Biochemist: The starting design is a nanobody against glutamate racemase from Bacillota.

Target: MDYRPVGIFDSGMGGLTAVRVLRELLPGEDIAYLGDTARVPYGGRSVAELIEIARSDARFLRARAIKAMLVACGTVSSNCLDEVEKTAGVPVIGVVKPAAAEAAASTKNGRVGVLSTVATTRSGAFVRELKAIDPAIEPVASGSPLLVPLVEAGRSDPADPEVAAAVEECLRDVRAAGVDTLILGCTHFPLLSEAIAAYMGEGVTLIDSGAAGARALAALLEKNSLRSPRRSFGRTACYASGDPVEFARVAELFLRRDMSNTVFKTAVL

Starting design: QLQLVESGGGLVQAGGSMRLSCAASRNFEYVIMGWHRQAPGKQRELVAKILGSITEYADSVKGRFTISRDNTKNTVYLQMNSLKVEDTAVYYCAAEIGIRGRFYWGQGTQVTVSS

Backbone model:
């Protein structure tokens, strides 16, 4: 048992989905969340840049005396997980393995789509993990720079023609391949889930990589005997490297209005 | 797709014990697994769920039922003690998957508790 907080980081606000899910699963845990909103988006950066950013993020959370870390960012989980593990000094989990496992459990026809950033797609991490679980799975990956900027601008309405057009452009080939499961390989994409579901159709199961990561973090805490003994609700500290007031305003969407025991602070990275 | 096959149901006297098993076709380490039940004329209700070692129980079964798992056998168990007539139902193994919480069900196994 361990009273220390868990650390969670993401490039932006999307990782708050993982915070919400973890609070539901383990309500006594203290959470230190970092959203690197000053440097978002990560998905177009080189691996060398991502490594330096990921080290900076990991050092920040380590300084908060965390006991374990979730890399909620699909781009960092895909490209830099080893570097985060070296820096963190505590157990670390990413989103690729748990999201791929959930997708493999879901698919009937073996055709699994992956929607992610360009850097995540180039890494091949989701494709490799799906094939490692079941060589009969046929992954269909789409990498796009279009969706994260829309979500960061607060645009996610399925009736918004620019959102609908971007979703169609990103997923046209994935839909044509006849996937029955689609991994949302970026923490921002669940905010687009209505628009994505409208385009992909009712028969396609959407996998939230941030939520899958939160479940895996909960399992990691149990395996390592790191669960908090706290009987009351834990506290969440949300750090943003950009404007924390703007971050707090948007956080309500990801936390589904549960702002209790939550504070917002500035991170200097 | 994860396929789920329940076994272990049957007839038992009130106060007795029974263990249900659910064999899964694939590893479920990161998947929420559960047991639900449906009594005649009633809606299906959650009995217990498990993720790794994290468990949750319906109030009506707390202290009497235990959900557990064996990863080496890809199997989820429901140990039912101090059984009551009102526990009579078809018991279903379930996996909860995806952003909308889609359930993947087994075929069910009948548990009948006689007085």
């Amino acid at each position: 048992m361990d009273y220390r907080p868990v650390g969670i980081f993401d490039s932006g606000m999307g990782g708050l989905t993982a915070v919400r899910v973890l609070r539901e699963l383990l309500p006594g845990e203290d959470i230190a969340y970092l959203g690197d909103t000053a440097r978002v988006p990560y998905g177009g950066r080189s691996v060398a840049e991502l490594i330096e950013i990921a080290r900076s993020d990991a050092r920040f959370l380590r300084a908060r005396a965390i006991k374990a870390m979730l890399v909620a960012c699909g781009t960092v989980s895909s490209n830099c997980l080893d570097e985060v593990e070296k820096t963190a000094g505590v157990p670390v989990i990413g989103v690729v393995k748990p999201a791929a496992a959930e997708a493999a459990a879901s698919t009937k026809n073996g055709r699994v789509g992956v929607l992610s950033t360009v850097a995540t797609t180039r890494s091949g991490a989701f494709v490799r993990e799906l094939k490692a679980i079941d060589p009969a799975i046929e992954p269909v990956a789409s990498g796009s720079p279009l969706l994260v900027p829309l979500v960061e601008a607060g645009r996610s309405d399925p009736a918004d023609p620019e959102v609908a057009a971007a979703v169609e452009e990103c997923l046209r080939d994935v839909r044509a391949a006849g996937v029955d499961t689609l991994i949302l390989g970026c923490t921002h994409f669940p905010l687009l889930s209505e628009a994505i579901a409208a385009y992909m159709g009712e028969g396609v199961t959407l996998i939230d990589s941030g939520a899958a990561g939160a479940r895996a973090l909960a399992a990691l805490l149990e395996k390592n005997s790191l669960r908090s003994p706290r009987r009351s609700f834990g506290r969440t500290a949300c750090y943003a490297s950009g404007d924390p007031v703007e971050f707090a305003r948007v956080a309500e969407l990801f936390l589904r209005r549960d702002m209790s025991n939550t504070v917002f602070k500035t991170a200097v990275l | 797709q994860l396929q789920l096959v329940e076994s272990g149901g049957g007839l038992v006297q009130a106060g007795g014990s029974m263990r249900l098993s659910c064999a899964a076709s694939r590893n479920f380490e990161y998947v929420i697994m559960g047991w639900h039940r449906q009594a005649p004329g009633k809606q299906r209700e959650l009995v217990a769920k498990i993720l790794g070692s994290i468990t949750e129980y319906a109030d009506s079964v707390k202290g009497r039922f235990t959900i557990s798992r064996d990863n080496t056998k890809n199997t989820v168990y429901l140990q039912m003690n101090s059984l009551k007539v009102e526990d009579t139902a078809v018991y279903y193994c379930a996996a909860e998957i995806g952003i909308r919480g889609r359930f993947y069900w087994g075929q069910g196994t009948q548990v009948t508790v006689s007085s």

How does it sit?

Structural biologist: The structures and binding effects here are all computed predictions, not experimental findings. With each chain numbered sequentially, binder Arg26, Tyr30 and Ile32 in CDR1 lie against target helices, while Leu51, Ser53 and Ile54 in CDR2 cover the patch around target Leu25 and Glu222. CDR3 reaches from the helix carrying target Glu102 to a strand, where binder Ile99 pairs its backbone with target Leu206.

Biochemist: The opening round is G98N, in CDR3, where the glycine backbone hydrogen-bonds to target Glu102. What is the verdict?

Structural biologist: Strongly detrimental, by prediction, so the starting design remains the current lead. The variant cannot be placed reliably on the target, leaving no contacts to interpret. The loop may need glycine's small size or backbone freedom.

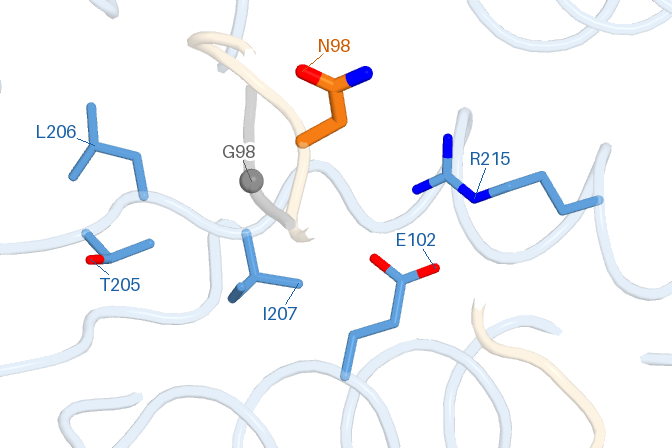
G98N near target Glu102, Thr205 and Leu206, with the old side chain gray, the new one orange and target residues blue. Here and below, any dashes link polar atoms that lie close in one sampled model; the text goes by what most predictions agree on, which may be fewer bonds.

Biochemist: In CDR1, Tyr30 rests on target Pro98 and Ala216, and Val31 grazes target Ala105. Does Y30L with V31I reduce the binder's hold?

Structural biologist: No, the predicted hold is about the same, and neither substitution is kept. Leu30 meets the same partners, while Ile31 brushes target Ala101 and Ala105. Leucine seems able to stand in for tyrosine on this nonpolar patch.

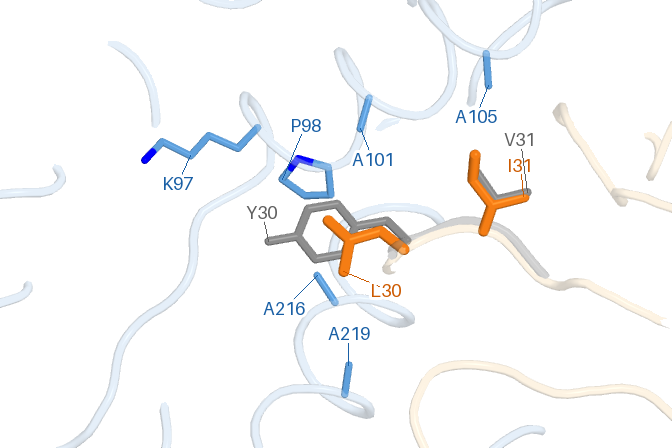
Y30L and V31I with target Pro98, Ala101, Ala105 and Ala216.

Biochemist: Arg26 in CDR1 lies against target Ala104 and forms a salt bridge with target Asp134. Does the R26Y variant hold on more tightly?

Structural biologist: Seemingly not; its modelled grip loosens, so arginine stays. Tyr26 contacts target Ala104 and Ala105 and hydrogen-bonds to Asp134, and binder Arg102 and Tyr104 gain contacts too. Perhaps the large, rigid ring suits this spot less than a flexible chain does.

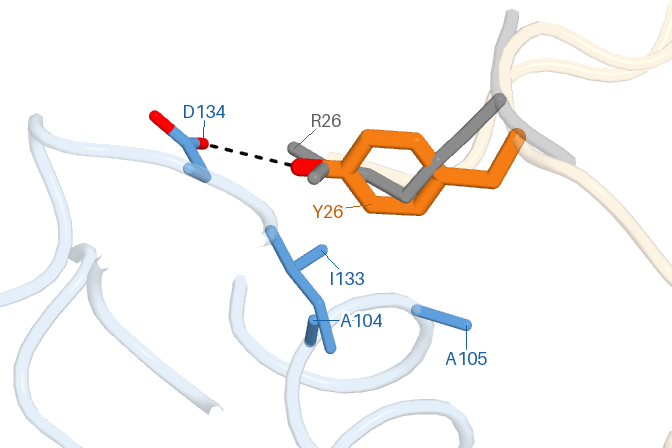
R26Y with target Ala104, Ala105 and Asp134.

Biochemist: Gly52 in CDR2 has no stable contact with the target. Would you class G52S as affinity-enhancing, affinity-reducing or neutral?

Structural biologist: Affinity-enhancing in the predictions, and it becomes the current lead. Ser52 settles against target Ala219, and the backbone of binder Tyr30 gains a hydrogen bond to target Arg215. A small side chain probably fills a gap beside that helix.

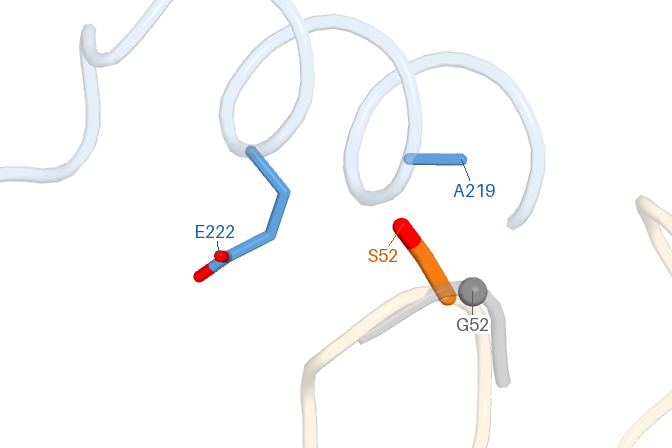
G52S with target Ala219 and Glu222.

Biochemist: Glu56, also in CDR2, makes no lasting target contact. Is E56D better, worse or a tie?

Structural biologist: A predicted tie, so the current lead stands. Asp56 also stays clear of the target, and binder Ile97 loses its contact with target Glu102. Shortening a side chain outside the interface while keeping its charge presumably matters little.

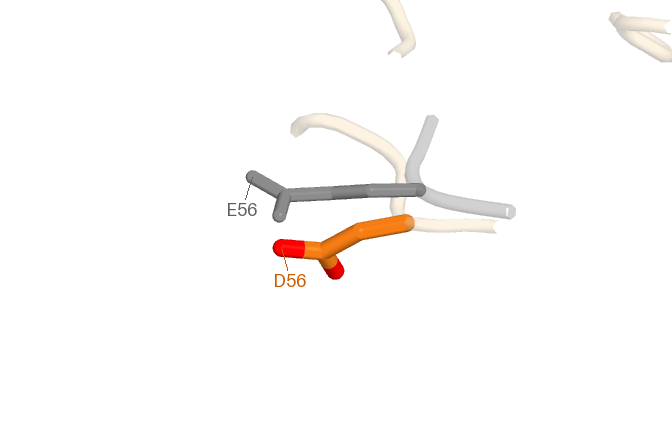
E56D, with no target residue close enough to draw.

Biochemist: Ile32 in CDR1 leans on target Arg215. Following I32Q, how does the binder compare with the current lead?

Structural biologist: It is expected to bind comparably, and isoleucine stays. The more polar Gln32 gives up that contact and only skims target Leu25, which suggests that the original packing contributes little.

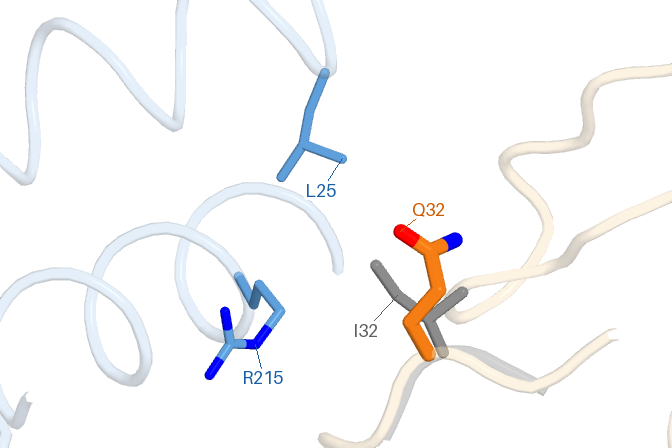
I32Q with target Leu25 and Arg215.

Biochemist: Ser52 in CDR2 sits against target Ala219. Your verdict on S52L?

Structural biologist: Detrimental, as modelled, so serine is retained. Leu52 reaches target Ala218 as well as Ala219, but binder Ile54 shifts from target Ala218 to Leu25, and binder Ile32 leaves target Arg215. The extra bulk may displace its neighbours.

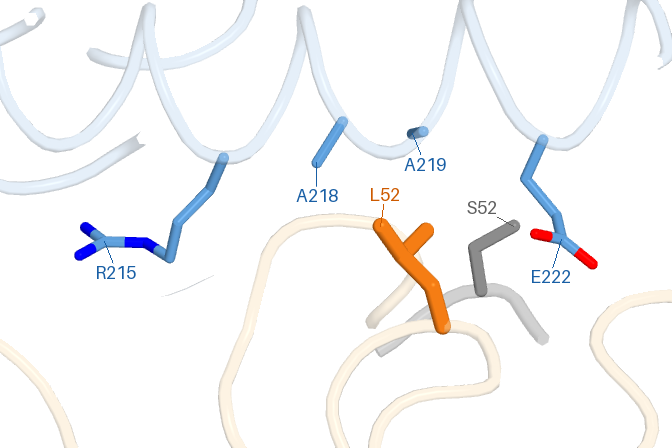
S52L with target Arg215, Ala218, Ala219 and Glu222.

Biochemist: This round pairs Y30W with E56D. Binder Tyr30 touches target Pro98 and Ala216, its backbone bonded to Arg215, while binder Glu56 has no steady partner. Does the pair weaken the hold?

Structural biologist: No, the predicted hold becomes firmer, and both substitutions enter the current lead. Trp30 keeps those contacts and adds target Lys97 and Ala101. Asp56 remains unengaged, and binder Ile97 again loses target Glu102. Since E56D alone ties, the gain probably comes from tryptophan's broad ring covering more of the helix surface.

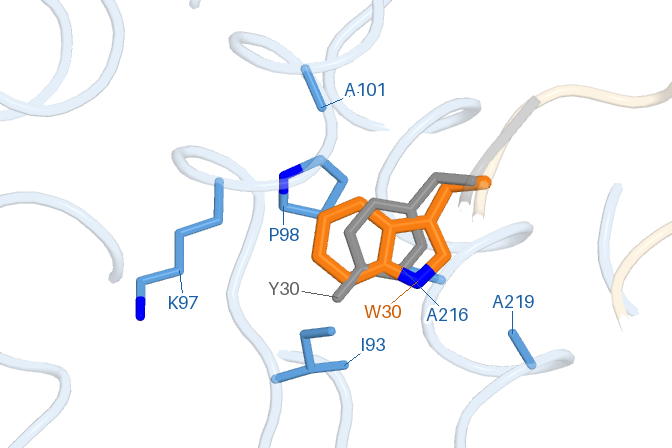
Y30W with target Lys97, Pro98, Ala101 and Ala216.

Biochemist: Binder Ser52 now touches target Ala219 and Glu222. On this background, does the S52L variant hold on more tightly?

Structural biologist: Seemingly not; its computed grip loosens greatly, and serine stays. Leu52 keeps Ala219 but loses Glu222, which gains a hydrogen bond from binder Ser53. Those contacts hardly explain so large a drop, though both leucine rounds suggest that space here is limited.

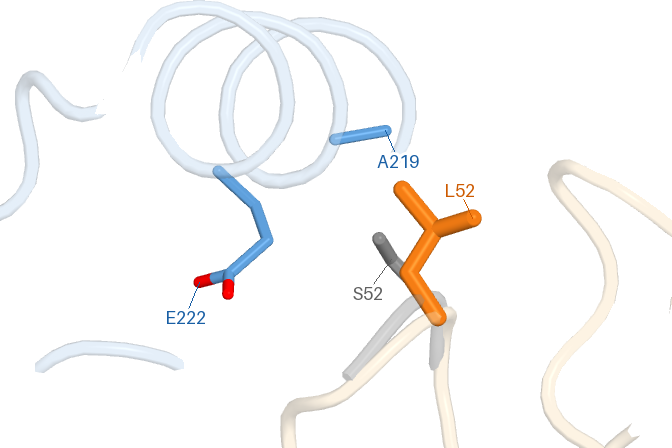
S52L with target Ala219 and Glu222.

Biochemist: Phe28 in CDR1 has no consistent target contact. Does F28L enhance affinity, reduce it or leave it unchanged?

Structural biologist: It enhances predicted affinity and joins the current lead. Leu28 itself only grazes target Ala105. Elsewhere, binder Arg26 and Ile97 gain packing against target Asp134 and Glu102 respectively, and binder Ser53 hydrogen-bonds to target Glu222. Meanwhile, binder Gln1 and Leu2 lose their backbone hydrogen bonds to the target, and binder Ile54 leaves target Ala218. The benefit looks indirect, perhaps from the loops resettling around a smaller residue.

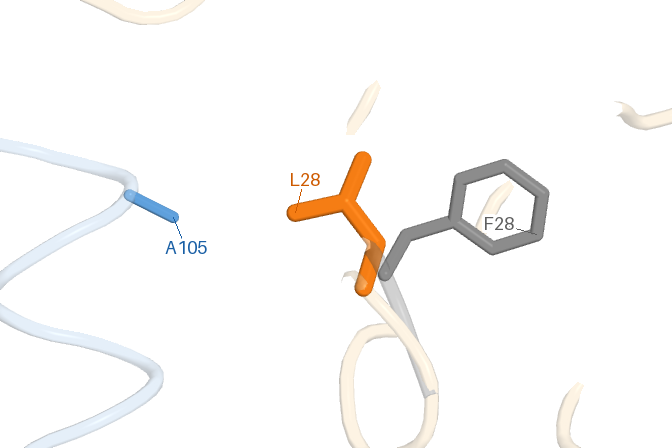
F28L with target Ala105.

Biochemist: Binder Trp30 spans target Lys97, Pro98, Ala101 and Ala216, while Arg100 in CDR3 just reaches target Ala197. How would you tag W30I with R100L: better, worse or tie?

Structural biologist: Far worse in the predictions, so neither is kept. Ile30 retains only Pro98 and loses the backbone bond to target Arg215, while Leu100 brushes target Ser193 and Ala197. Binder Arg26 lets go of target Ala104 and Asp134, although binder Glu29 gains a salt bridge to target Lys223. Losing the broad ring is a plausible cause, but the two substitutions cannot be separated.

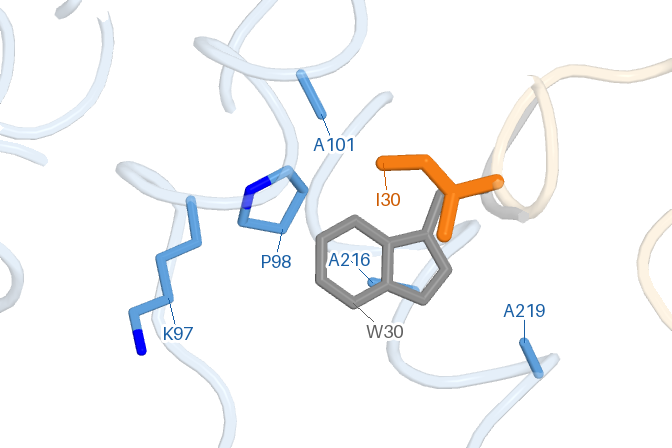
W30I with target Lys97, Pro98, Ala101 and Ala216.

Biochemist: Binder Arg26 bonds to the backbone of target Ala104 and pairs with Asp134, and binder Gly98 bonds to target Glu102. Following R26N with G98D, how does binding compare with the current lead?

Structural biologist: It is predicted to be much weaker, and both are dropped. Asn26 contacts only target Ala105. Asp98 trades Glu102 for target Thr205 and the Leu206 backbone, while binder Arg102 loses its hydrogen bond to Thr205. Given G98N, I suspect the loss of glycine, though this round does not isolate it.

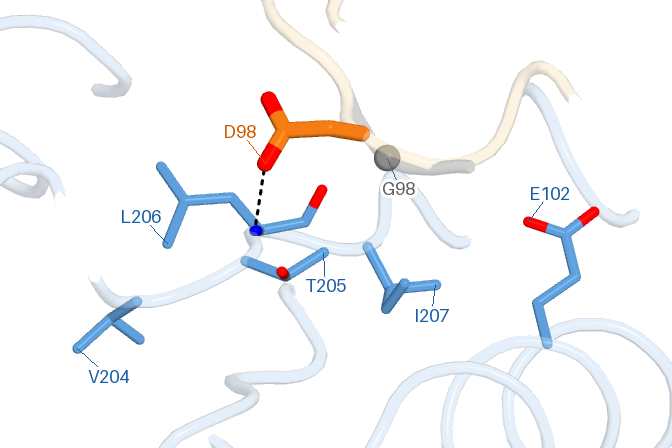
G98D with target Glu102, Thr205 and Leu206.

Biochemist: With binder Arg26 still engaging target Ala104 and Asp134, what is the verdict on R26H?

Structural biologist: Neutral, by prediction, so arginine remains. His26 rests on target Ala105 instead, and binder Ser52 loses touch with target Glu222. The salt bridge therefore seems dispensable here, and its loss alone is unlikely to explain the tyrosine result.

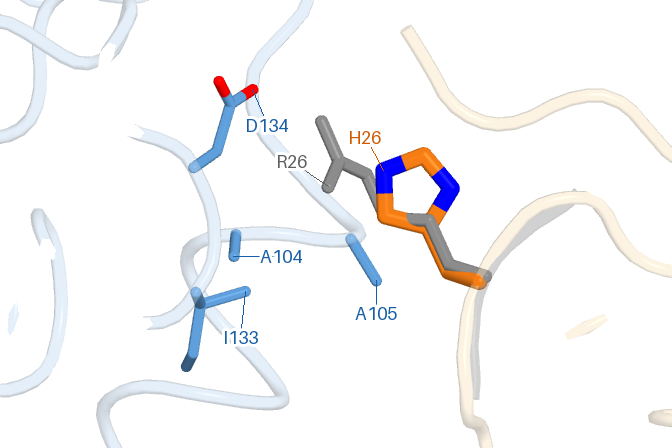
R26H with target Ala104, Ala105 and Asp134.

Biochemist: Ile99 in CDR3 nestles among target Pro190, Leu206 and Asp208, with a backbone hydrogen bond to Leu206. Does I99L reduce the hold?

Structural biologist: No, the modelled hold is essentially unaffected, and isoleucine stays. Leu99 preserves all of that and adds target Ser193. The site apparently accepts either shape of hydrophobic side chain.

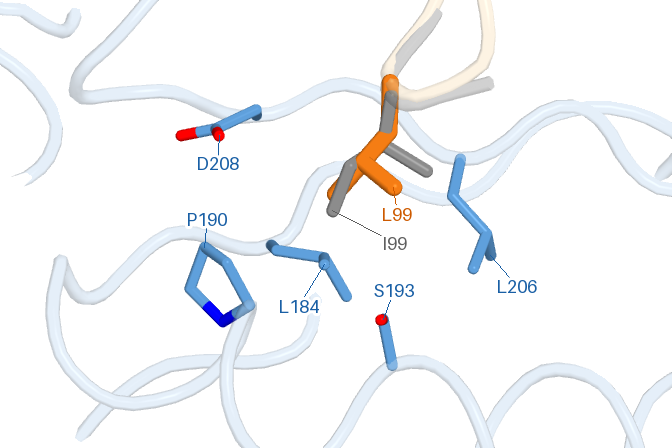
I99L with target Pro190, Ser193, Leu206 and Asp208.

Biochemist: Which design comes out best overall?

Structural biologist: The one carrying F28L, Y30W, G52S and E56D. It is predicted to bind far better than the start, with a confidently modelled interface.

Final design: QLQLVESGGGLVQAGGSMRLSCAASRNLEWVIMGWHRQAPGKQRELVAKILSSITDYADSVKGRFTISRDNTKNTVYLQMNSLKVEDTAVYYCAAEIGIRGRFYWGQGTQVTVSS

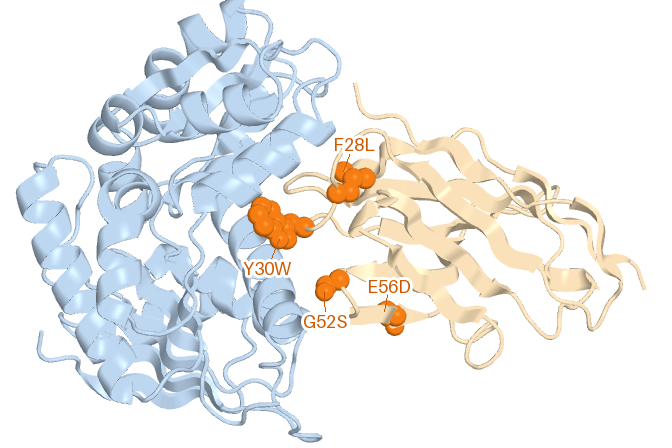
The whole final complex, with the target pale blue, the binder pale orange and side chains that differ from the start as orange spheres.

Biochemist: So what does this target want from a binder?

Structural biologist: The predictions favor a broad aromatic residue at binder position 30, with tryptophan covering target Lys97, Pro98, Ala101 and Ala216. They favor a small side chain at 52, where serine meets target Ala219 and Glu222, and leucine over phenylalanine at 28, at the edge of the interface.

In CDR3, they favor glycine at 98 and either isoleucine or leucine at 99, its backbone paired with target Leu206. Binder Leu51, Ile54, Ile97, Arg102 and Tyr104 also line the interface, as does Ser53, but their preferences are untested. The binder appears to tolerate histidine at 26, glutamine at 32 and either acidic residue at 56.

The predictions argue against leucine at 52, tyrosine at 26 and asparagine at 98. Aspartate at 98 and isoleucine at 30 are also suspect, though each appears only alongside another substitution.